Client: What is the target?

Consultant: A winged helix-turn-helix transcriptional regulator from Streptococcus, possibly just one domain of it. The site spans a helix, the strands beside it and nearby loops.

Client: Here is the target sequence: MSVKQLHCQLKRLKTDFDLFASQLARTHDVEHLAGPQGQTLGYLYHHQDEEIFVKDIMREIGISKSVASSLMKRMEKNGFIALVASQKDKRYKQVVLTDLGLLKAEKLKTFFQVLHQNLLTGISQEDLAVAMKVMTQIHHNIQERNRNE

And here is the starting nanobody: QVQLQESGGGLVQAGGSLTLSCAVSGLISSVKVVGWFRQAPGKEREFVAAIFLKEGFAYYTDSVKGRFTISRDNAKNTVFLQMNSLKPEDTAVYYCAAALDLGRPLSRYSSAADYWGQGTQVTVSS

Predicted structure:
Amino acid sequence: MSVKQLHCQLKRLKTDFDLFASQLARTHDVEHLAGPQGQTLGYLYHHQDEEIFVKDIMREIGISKSVASSLMKRMEKNGFIALVASQKDKRYKQVVLTDLGLLKAEKLKTFFQVLHQNLLTGISQEDLAVAMKVMTQIHHNIQERNRNE
Amino acid sequence: QVQLQESGGGLVQAGGSLTLSCAVSGLISSVKVVGWFRQAPGKEREFVAAIFLKEGFAYYTDSVKGRFTISRDNAKNTVFLQMNSLKPEDTAVYYCAAALDLGRPLSRYSSAADYWGQGTQVTVSS
Repeated sequence: MSVKQLHCQLKRLKTDFDLFASQLARTHDVEHLAGPQGQTLGYLYHHQDEEIFVKDIMREIGISKSVASSLMKRMEKNGFIALVASQKDKRYKQVVLTDLGLLKAEKLKTFFQVLHQNLLTGISQEDLAVAMKVMTQIHHNIQERNRNE
Repeated sequence: QVQLQESGGGLVQAGGSLTLSCAVSGLISSVKVVGWFRQAPGKEREFVAAIFLKEGFAYYTDSVKGRFTISRDNAKNTVFLQMNSLKPEDTAVYYCAAALDLGRPLSRYSSAADYWGQGTQVTVSS
């Protein structure tokens, strides 16, 4: 296999994957939820019995205070969360899912299940492991070149 | 413009089962979520379960998970609460509630409910 053939296959795979994932996300009503909003929805979904604060989300997702502030504003504007006074200390506000947020979290869970099933049909765990090893090595080789140039 | 009518309450022995029904009428197309709440003597009203009418997704308070099932029949505009393995602590008046939007969650805010039924008594004897 030539380097040109590998490049063409990777480019086509990325293009086809992006199109498929975008269409699937639209079908599942979870467009634009693959990033931090989706991570936050999942975290809140699994911790509904606890008071969750912005600092907990910062720690869970690994984001700065300024990024978290912007994220909370965007999610609140989108109707996914509400900031409400803590029952334990009214000086602080906890982050809670709205019913829309809860529904989106459930749809997102289903989306990832369908995505996984569609991508891995006909692929053994052994073949997948080999493919991941190969891709990791190729990525490393490229990074070594970039670092030396 | 939305009316809710509960039925199916009664007296049952511990370990027994009951099915509650909530008939929804009026401007039914505006209802997004239907839920069940309960109020025991001397206690505050508490959330039991809710279902999204379009999607069919359901969620529950922890004390009833695995014992209670909420479901819907959209052809009959009815929501059901199947209560199994009943305990004396489940004794309460059960209220059906409807929300017209997907705002604050019914599980935390009963004020998110726009319409309420009159309630049906469930009594679980030991």

Consultant: Numbering runs sequentially along each chain, without an antibody scheme. All structures and binding effects here are computer predictions, not laboratory measurements.

Client: The first round pairs Phe52Leu in CDR2 with Tyr109Phe in CDR3. Phe52 rests against the target's Asp99 and Leu103, and Tyr109 against its Val84. Do these swaps raise, lower or preserve binding?

Consultant: They raise predicted binding, giving the best design so far. Leu52 keeps only Asp99, while Phe109 reaches target Val96 as well as Val84, although two CDR3 backbone hydrogen bonds disappear. Better nonpolar contact may help, but neither swap can be credited alone.

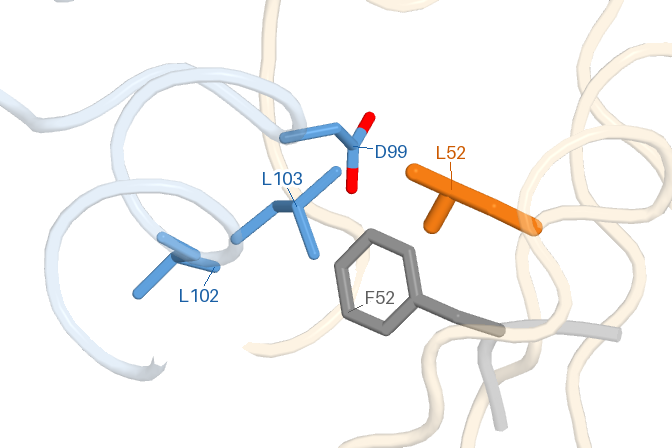
Phe52Leu beside target Asp99, Leu102 and Leu103, with the old side chain gray, the new one orange and target residues blue. Only one of the repeated predictions is pictured each time, with dashes for its possible hydrogen bonds; the text follows the consensus of the predictions, so the two can differ.

Client: Gly103 in CDR3 grazes the target's Thr98, and Phe109 covers its Val84 and Val96. Could Gly103Ser with Phe109Ala cost the binder some grip?

Consultant: Yes, the predicted grip loosens sharply, and no reliable binding arrangement emerges. Alanine removes the ring, and serine may restrict a bend that glycine allows. Either could be responsible.

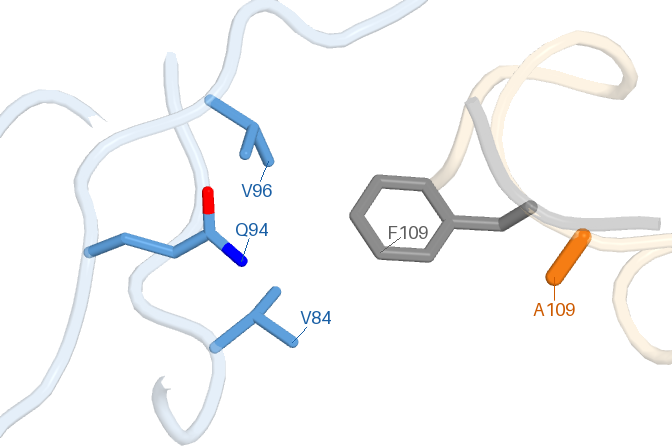
Phe109Ala near target Val84, Gln94 and Val96.

Client: The binder's Leu102, in CDR3, touches target Asp99 and shares a backbone hydrogen bond with it. True or false: with Leu102Ile, it binds less well than the best design so far.

Consultant: True, it is predicted to bind less well. Ile102 touches target Leu100 instead, without that hydrogen bond. Isoleucine branches closer to the backbone, which may suit this loop poorly.

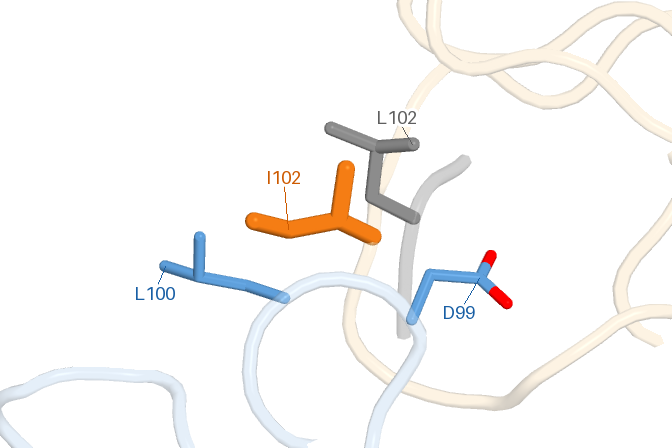
Leu102Ile beside target Asp99 and Leu100.

Client: Ile28 in CDR1 has no lasting contact with the target. What does Ile28Thr do to binding?

Consultant: It roughly preserves it in the prediction. Thr28 makes no lasting contact either, which probably explains the tolerance. Ile28 stays.

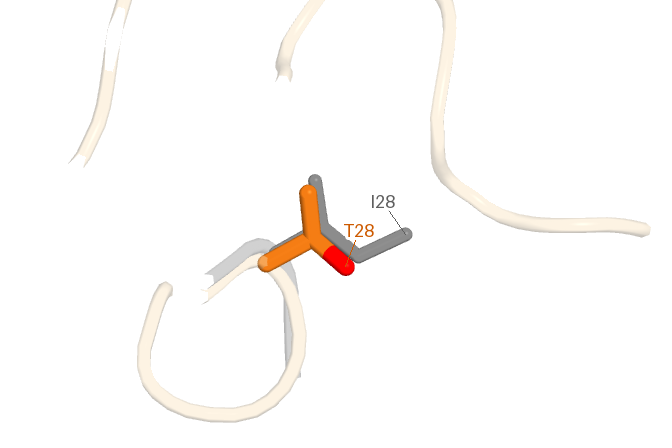
Ile28Thr, with no target residue close enough to draw.

Client: Leu52 lies against the target's Asp99. Could Leu52Lys weaken the hold?

Consultant: Yes, the modelled hold is far weaker, with no convincing placement on the target. Lysine near aspartate sounds attractive, but this spot may be too enclosed for a long, charged side chain.

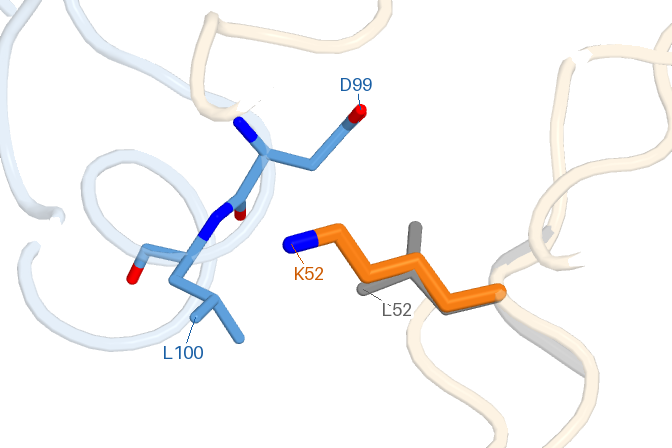
Leu52Lys near target Asp99 and Leu100, with the variant laid onto the earlier design's pose.

Client: Ser107 in CDR3 makes no consistent target contact. True or false: Ser107Asn leaves the binder worse off.

Consultant: False; it is predicted to bind better, and this becomes the best design so far. Asn107 hydrogen-bonds to the backbone of target Leu97, bonds to Asp99 through both side chain and backbone, and touches target Leu102. Its longer amide probably reaches partners that serine cannot. The binder's Val33 also meets Asp99, and Leu52 meets target Leu103. The binder's Leu102 trades its packing against Asp99 for a backbone bond to target Leu100.

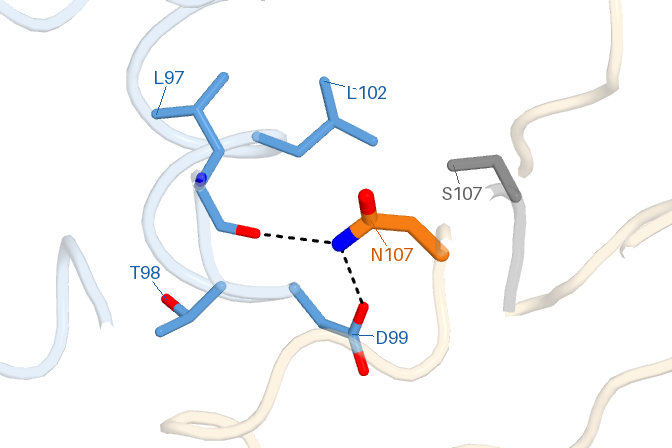
Ser107Asn beside target Leu97, Thr98, Asp99 and Leu102.

Client: Phe109 still covers the target's Val84 and Val96. Does Phe109Glu raise, lower or preserve binding?

Consultant: It raises computed binding, so Glu109 joins Leu52 and Asn107 in the best design so far. Glutamate keeps only the Val84 contact and forms no salt bridge. The contacts don't explain the gain, but a ring is evidently not required here.

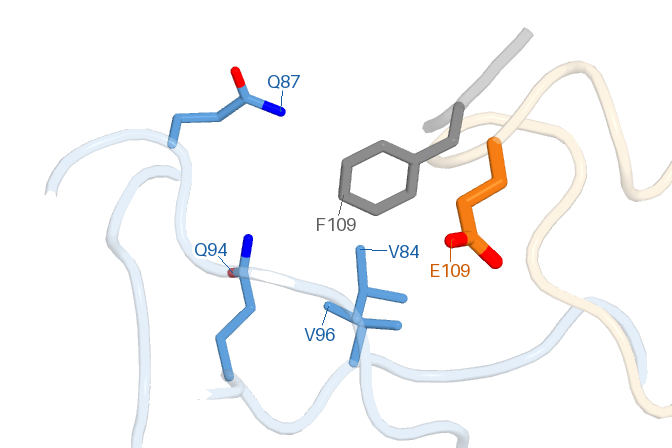
Phe109Glu near target Val84, Gln87, Gln94 and Val96.

Client: The backbone of the binder's Leu106, in CDR3, hydrogen-bonds to target Asp99, and Glu109 touches target Val84. Could Leu106Ala with Glu109Phe loosen the grip?

Consultant: Yes, the predicted grip loosens. Ala106 bonds to the backbone of target Leu97 instead, and Phe109 touches target Gln48 and Val96. The binder's Arg108 loses its contacts with those same two residues, so the ring may displace it, though the swaps' effects aren't separated here.

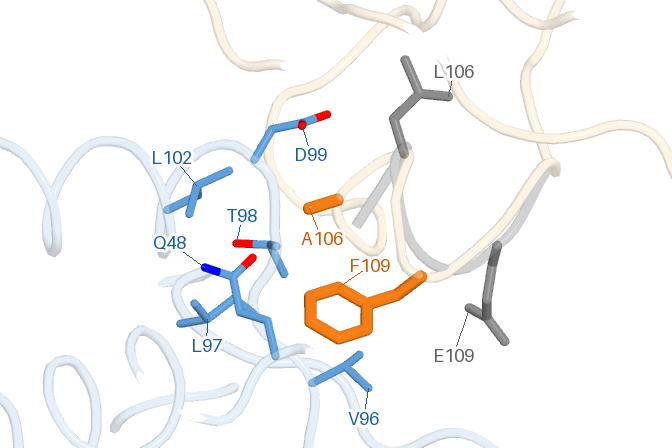
Leu106Ala and Glu109Phe near target Gln48, Val96, Leu97 and Asp99, with the old binder laid onto the new pose.

Client: Take Leu106Ser alone, at that same backbone link to target Asp99. True or false: binding falls below the best design so far.

Consultant: True, modelled binding falls. Ser106 hydrogen-bonds to the backbone of target Leu97 and touches Asp99, and the loop gains other contacts. However, Val33 leaves Asp99, and Arg108 again loses Gln48 and Val96. Leucine's bulk may keep the loop positioned for Arg108.

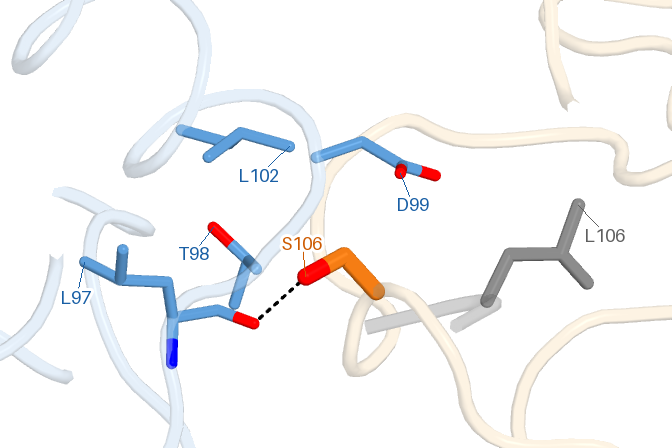
Leu106Ser near target Leu97, Thr98, Asp99 and Leu102, with the old binder laid onto the new pose.

Client: The binder's Ala99, in CDR3, has no regular target contact. Its Leu102 forms backbone bonds with target Asp99 and Leu100 and leans on the latter. Which way do Ala99Lys and Leu102Ile together move binding?

Consultant: They lower it greatly in the prediction. Lys99 forms a salt bridge with target Asp99, but Ile102 touches Asp99 and Leu100 without the backbone bonds. Despite gains elsewhere in CDR3, Arg104 loses its backbone bond to Asp99, Val33 leaves that residue, and Leu52 leaves target Leu103. The loop seems to settle less favorably.

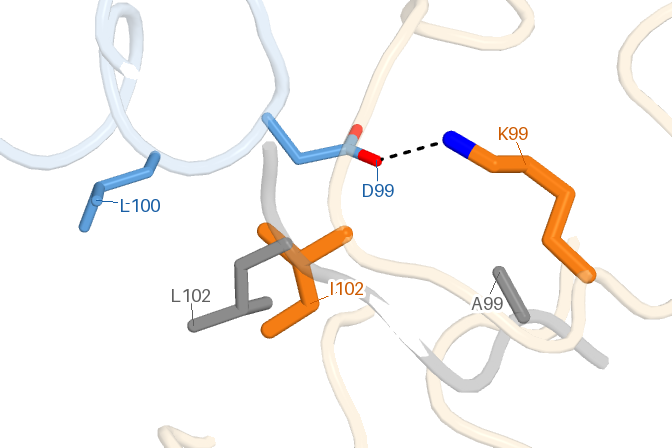
Leu102Ile and Ala99Lys near target Asp99 and Leu100.

Client: The binder's Leu102 has those backbone bonds to target Asp99 and Leu100, and its Leu106 has one to Asp99. Could Leu102Ile with Leu106Ala cost some grip?

Consultant: Yes, the grip is expected to weaken. Ile102 keeps leucine's contacts this time, while Ala106 bonds to the backbone of target Leu97 and touches target Leu102. Arg108 loses its bond to Gln48, and Glu109 leaves Val84. Every smaller residue tried at binder position 106 accompanies this shift toward Leu97, suggesting that size matters.

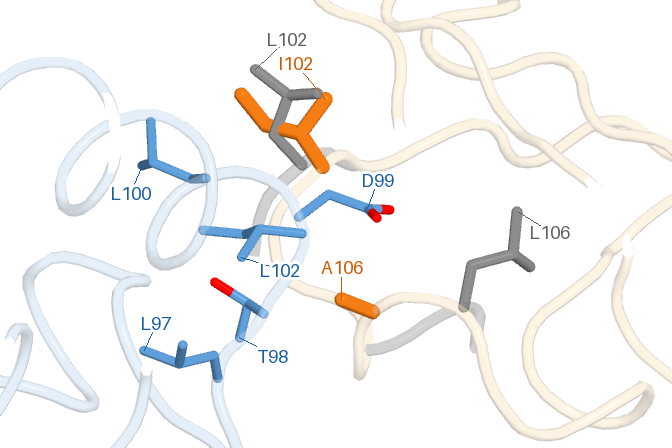
Leu102Ile and Leu106Ala near target Leu97, Asp99, Leu100 and Leu102.

Client: Consider Ala99Lys by itself, where alanine has no lasting contact. True or false: the binder holds the target less well.

Consultant: True, according to the prediction, though the drop is smaller than with Leu102Ile added. The salt bridge to target Asp99 forms again, and some loop contacts appear. Yet Val33 and Arg104 lose their links to Asp99, and the binder's Pro105 leaves target Ala82. Lysine probably disturbs an aspartate already well supplied with partners.

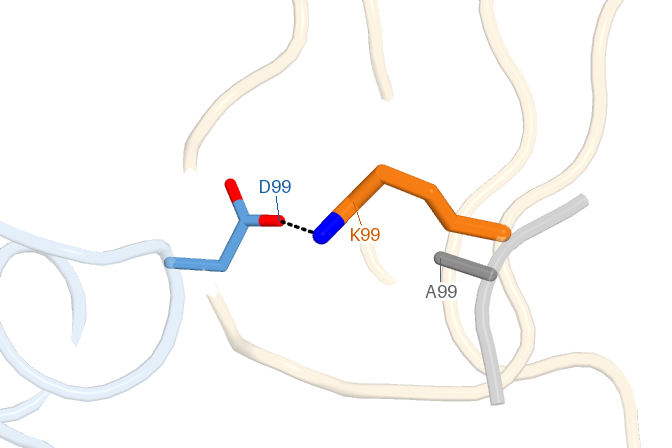
Ala99Lys beside target Asp99.

Client: Arg108 in CDR3 hydrogen-bonds to the backbone of target Gln48 and lies against Val96. Does Arg108Pro raise, lower or preserve binding?

Consultant: It lowers predicted binding steeply, leaving no trustworthy complex. Proline lacks arginine's reach and hydrogen-bond donors, and it may also distort the loop.

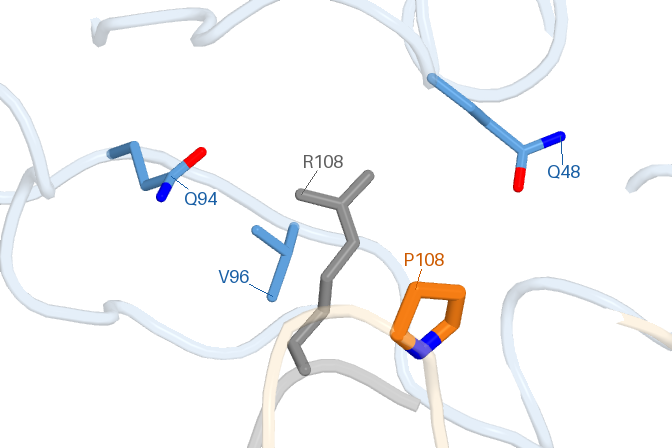
Arg108Pro near target Gln48, Gln94 and Val96, with the variant laid onto the earlier design's pose.

Client: Could Arg108Asn, at the same contact with target Gln48 and Val96, loosen the hold?

Consultant: Yes, the computed hold is far weaker, again without a dependable placement. Asparagine can donate hydrogen bonds but is short and neutral. Taken with proline, that suggests arginine's length or charge matters.

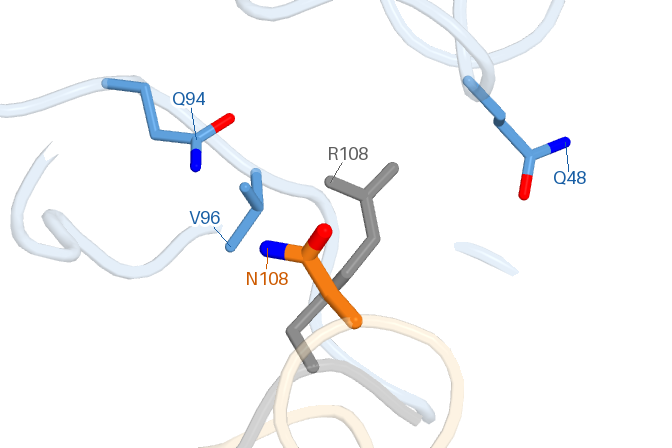
Arg108Asn near target Gln48, Gln94 and Val96.

Client: Gly103 brushes the target's Gly79 and Thr98, while Ala113, also in CDR3, has no steady contact. True or false: Gly103Arg with Ala113Tyr binds less well than the best design so far.

Consultant: True, it is predicted to bind far less well. Arg103 hydrogen-bonds to the backbones of target Lys77 and Asn78 and touches Gly79, while Tyr113 finds no stable partner. Binder Leu106 shifts toward Leu97, Pro105 moves from Val96 to Val84, and Val33 and binder Leu102 lose packing. The loop may need glycine's flexibility, but neither glycine replacement is tested alone.

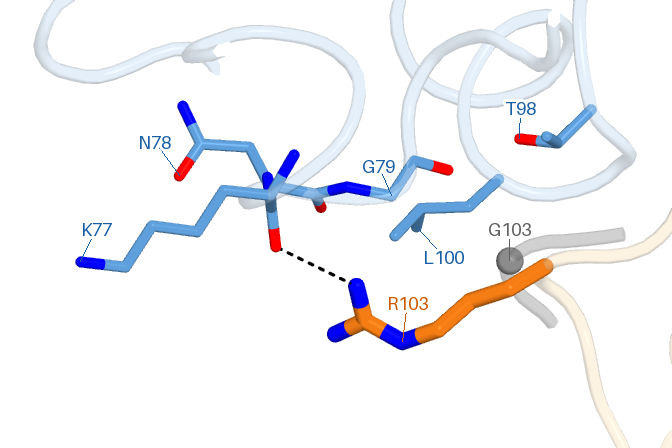
Gly103Arg near target Lys77, Asn78, Gly79, Thr98 and Leu100.

Client: Leu52 sits against the target's Asp99 and Leu103. What does Leu52Met do to binding?

Consultant: It lowers modelled binding greatly. Met52 touches the same two residues, and Arg108 gains a bond to target Gln94. But Val33 leaves Asp99, and the binder's Leu102 loses both backbone bonds. Leucine's compact, branched shape may support the neighboring loops better than a long, flexible chain.

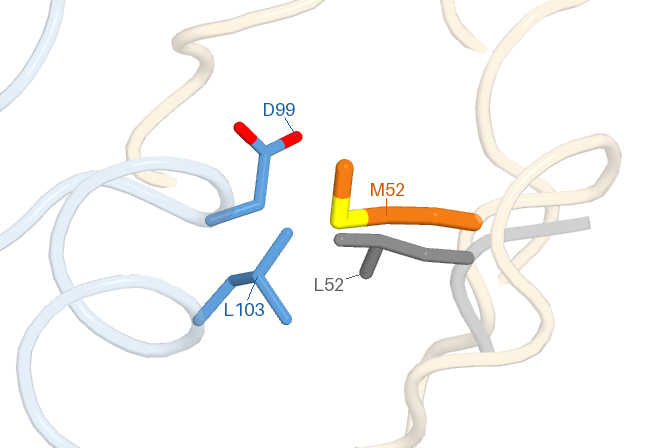
Leu52Met beside target Asp99 and Leu103.

Client: Which design comes out best overall?

Consultant: The one carrying Phe52Leu, Ser107Asn and Tyr109Glu. It is predicted to bind far better than the start, with a confidently modelled interface. Its sequence is: QVQLQESGGGLVQAGGSLTLSCAVSGLISSVKVVGWFRQAPGKEREFVAAILLKEGFAYYTDSVKGRFTISRDNAKNTVFLQMNSLKPEDTAVYYCAAALDLGRPLNRESSAADYWGQGTQVTVSS

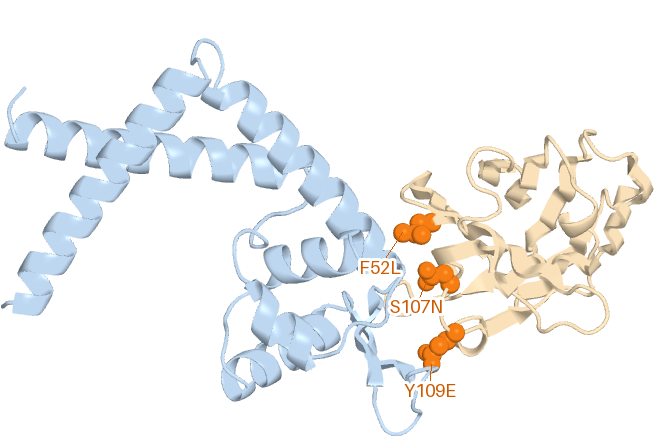
The whole final complex, with the target pale blue, the binder pale orange and side chains that differ from the start as orange spheres.

Client: What does this target want from a binder?

Consultant: The predictions favor a hydrogen-bond network around target Asp99, supplied by the binder's Tyr59 and the backbones of its Leu102, Arg104 and Leu106, with Val33 alongside. Asparagine is favored at binder position 107, although its own contacts don't persist in the final model.

Along the target's helix, they favor nonpolar packing: Leu52 against Leu103, Phe57 against Leu102, Leu103 and Glu106, and the binder's Leu102 against Leu100. On the strands, Pro105 meets Ala82 and Val96, the long Arg108 spans Val96 and the Gln48 backbone, and glutamate beats phenylalanine at 109, beside Val84.

In the binder, they disfavor lysine or methionine at 52, lysine at 99, isoleucine at 102, small residues at 106, and proline or asparagine at 108. Keeping Gly103 is the cautious choice. An added salt bridge or hydrogen bond is not predicted to pay when it unsettles the existing network.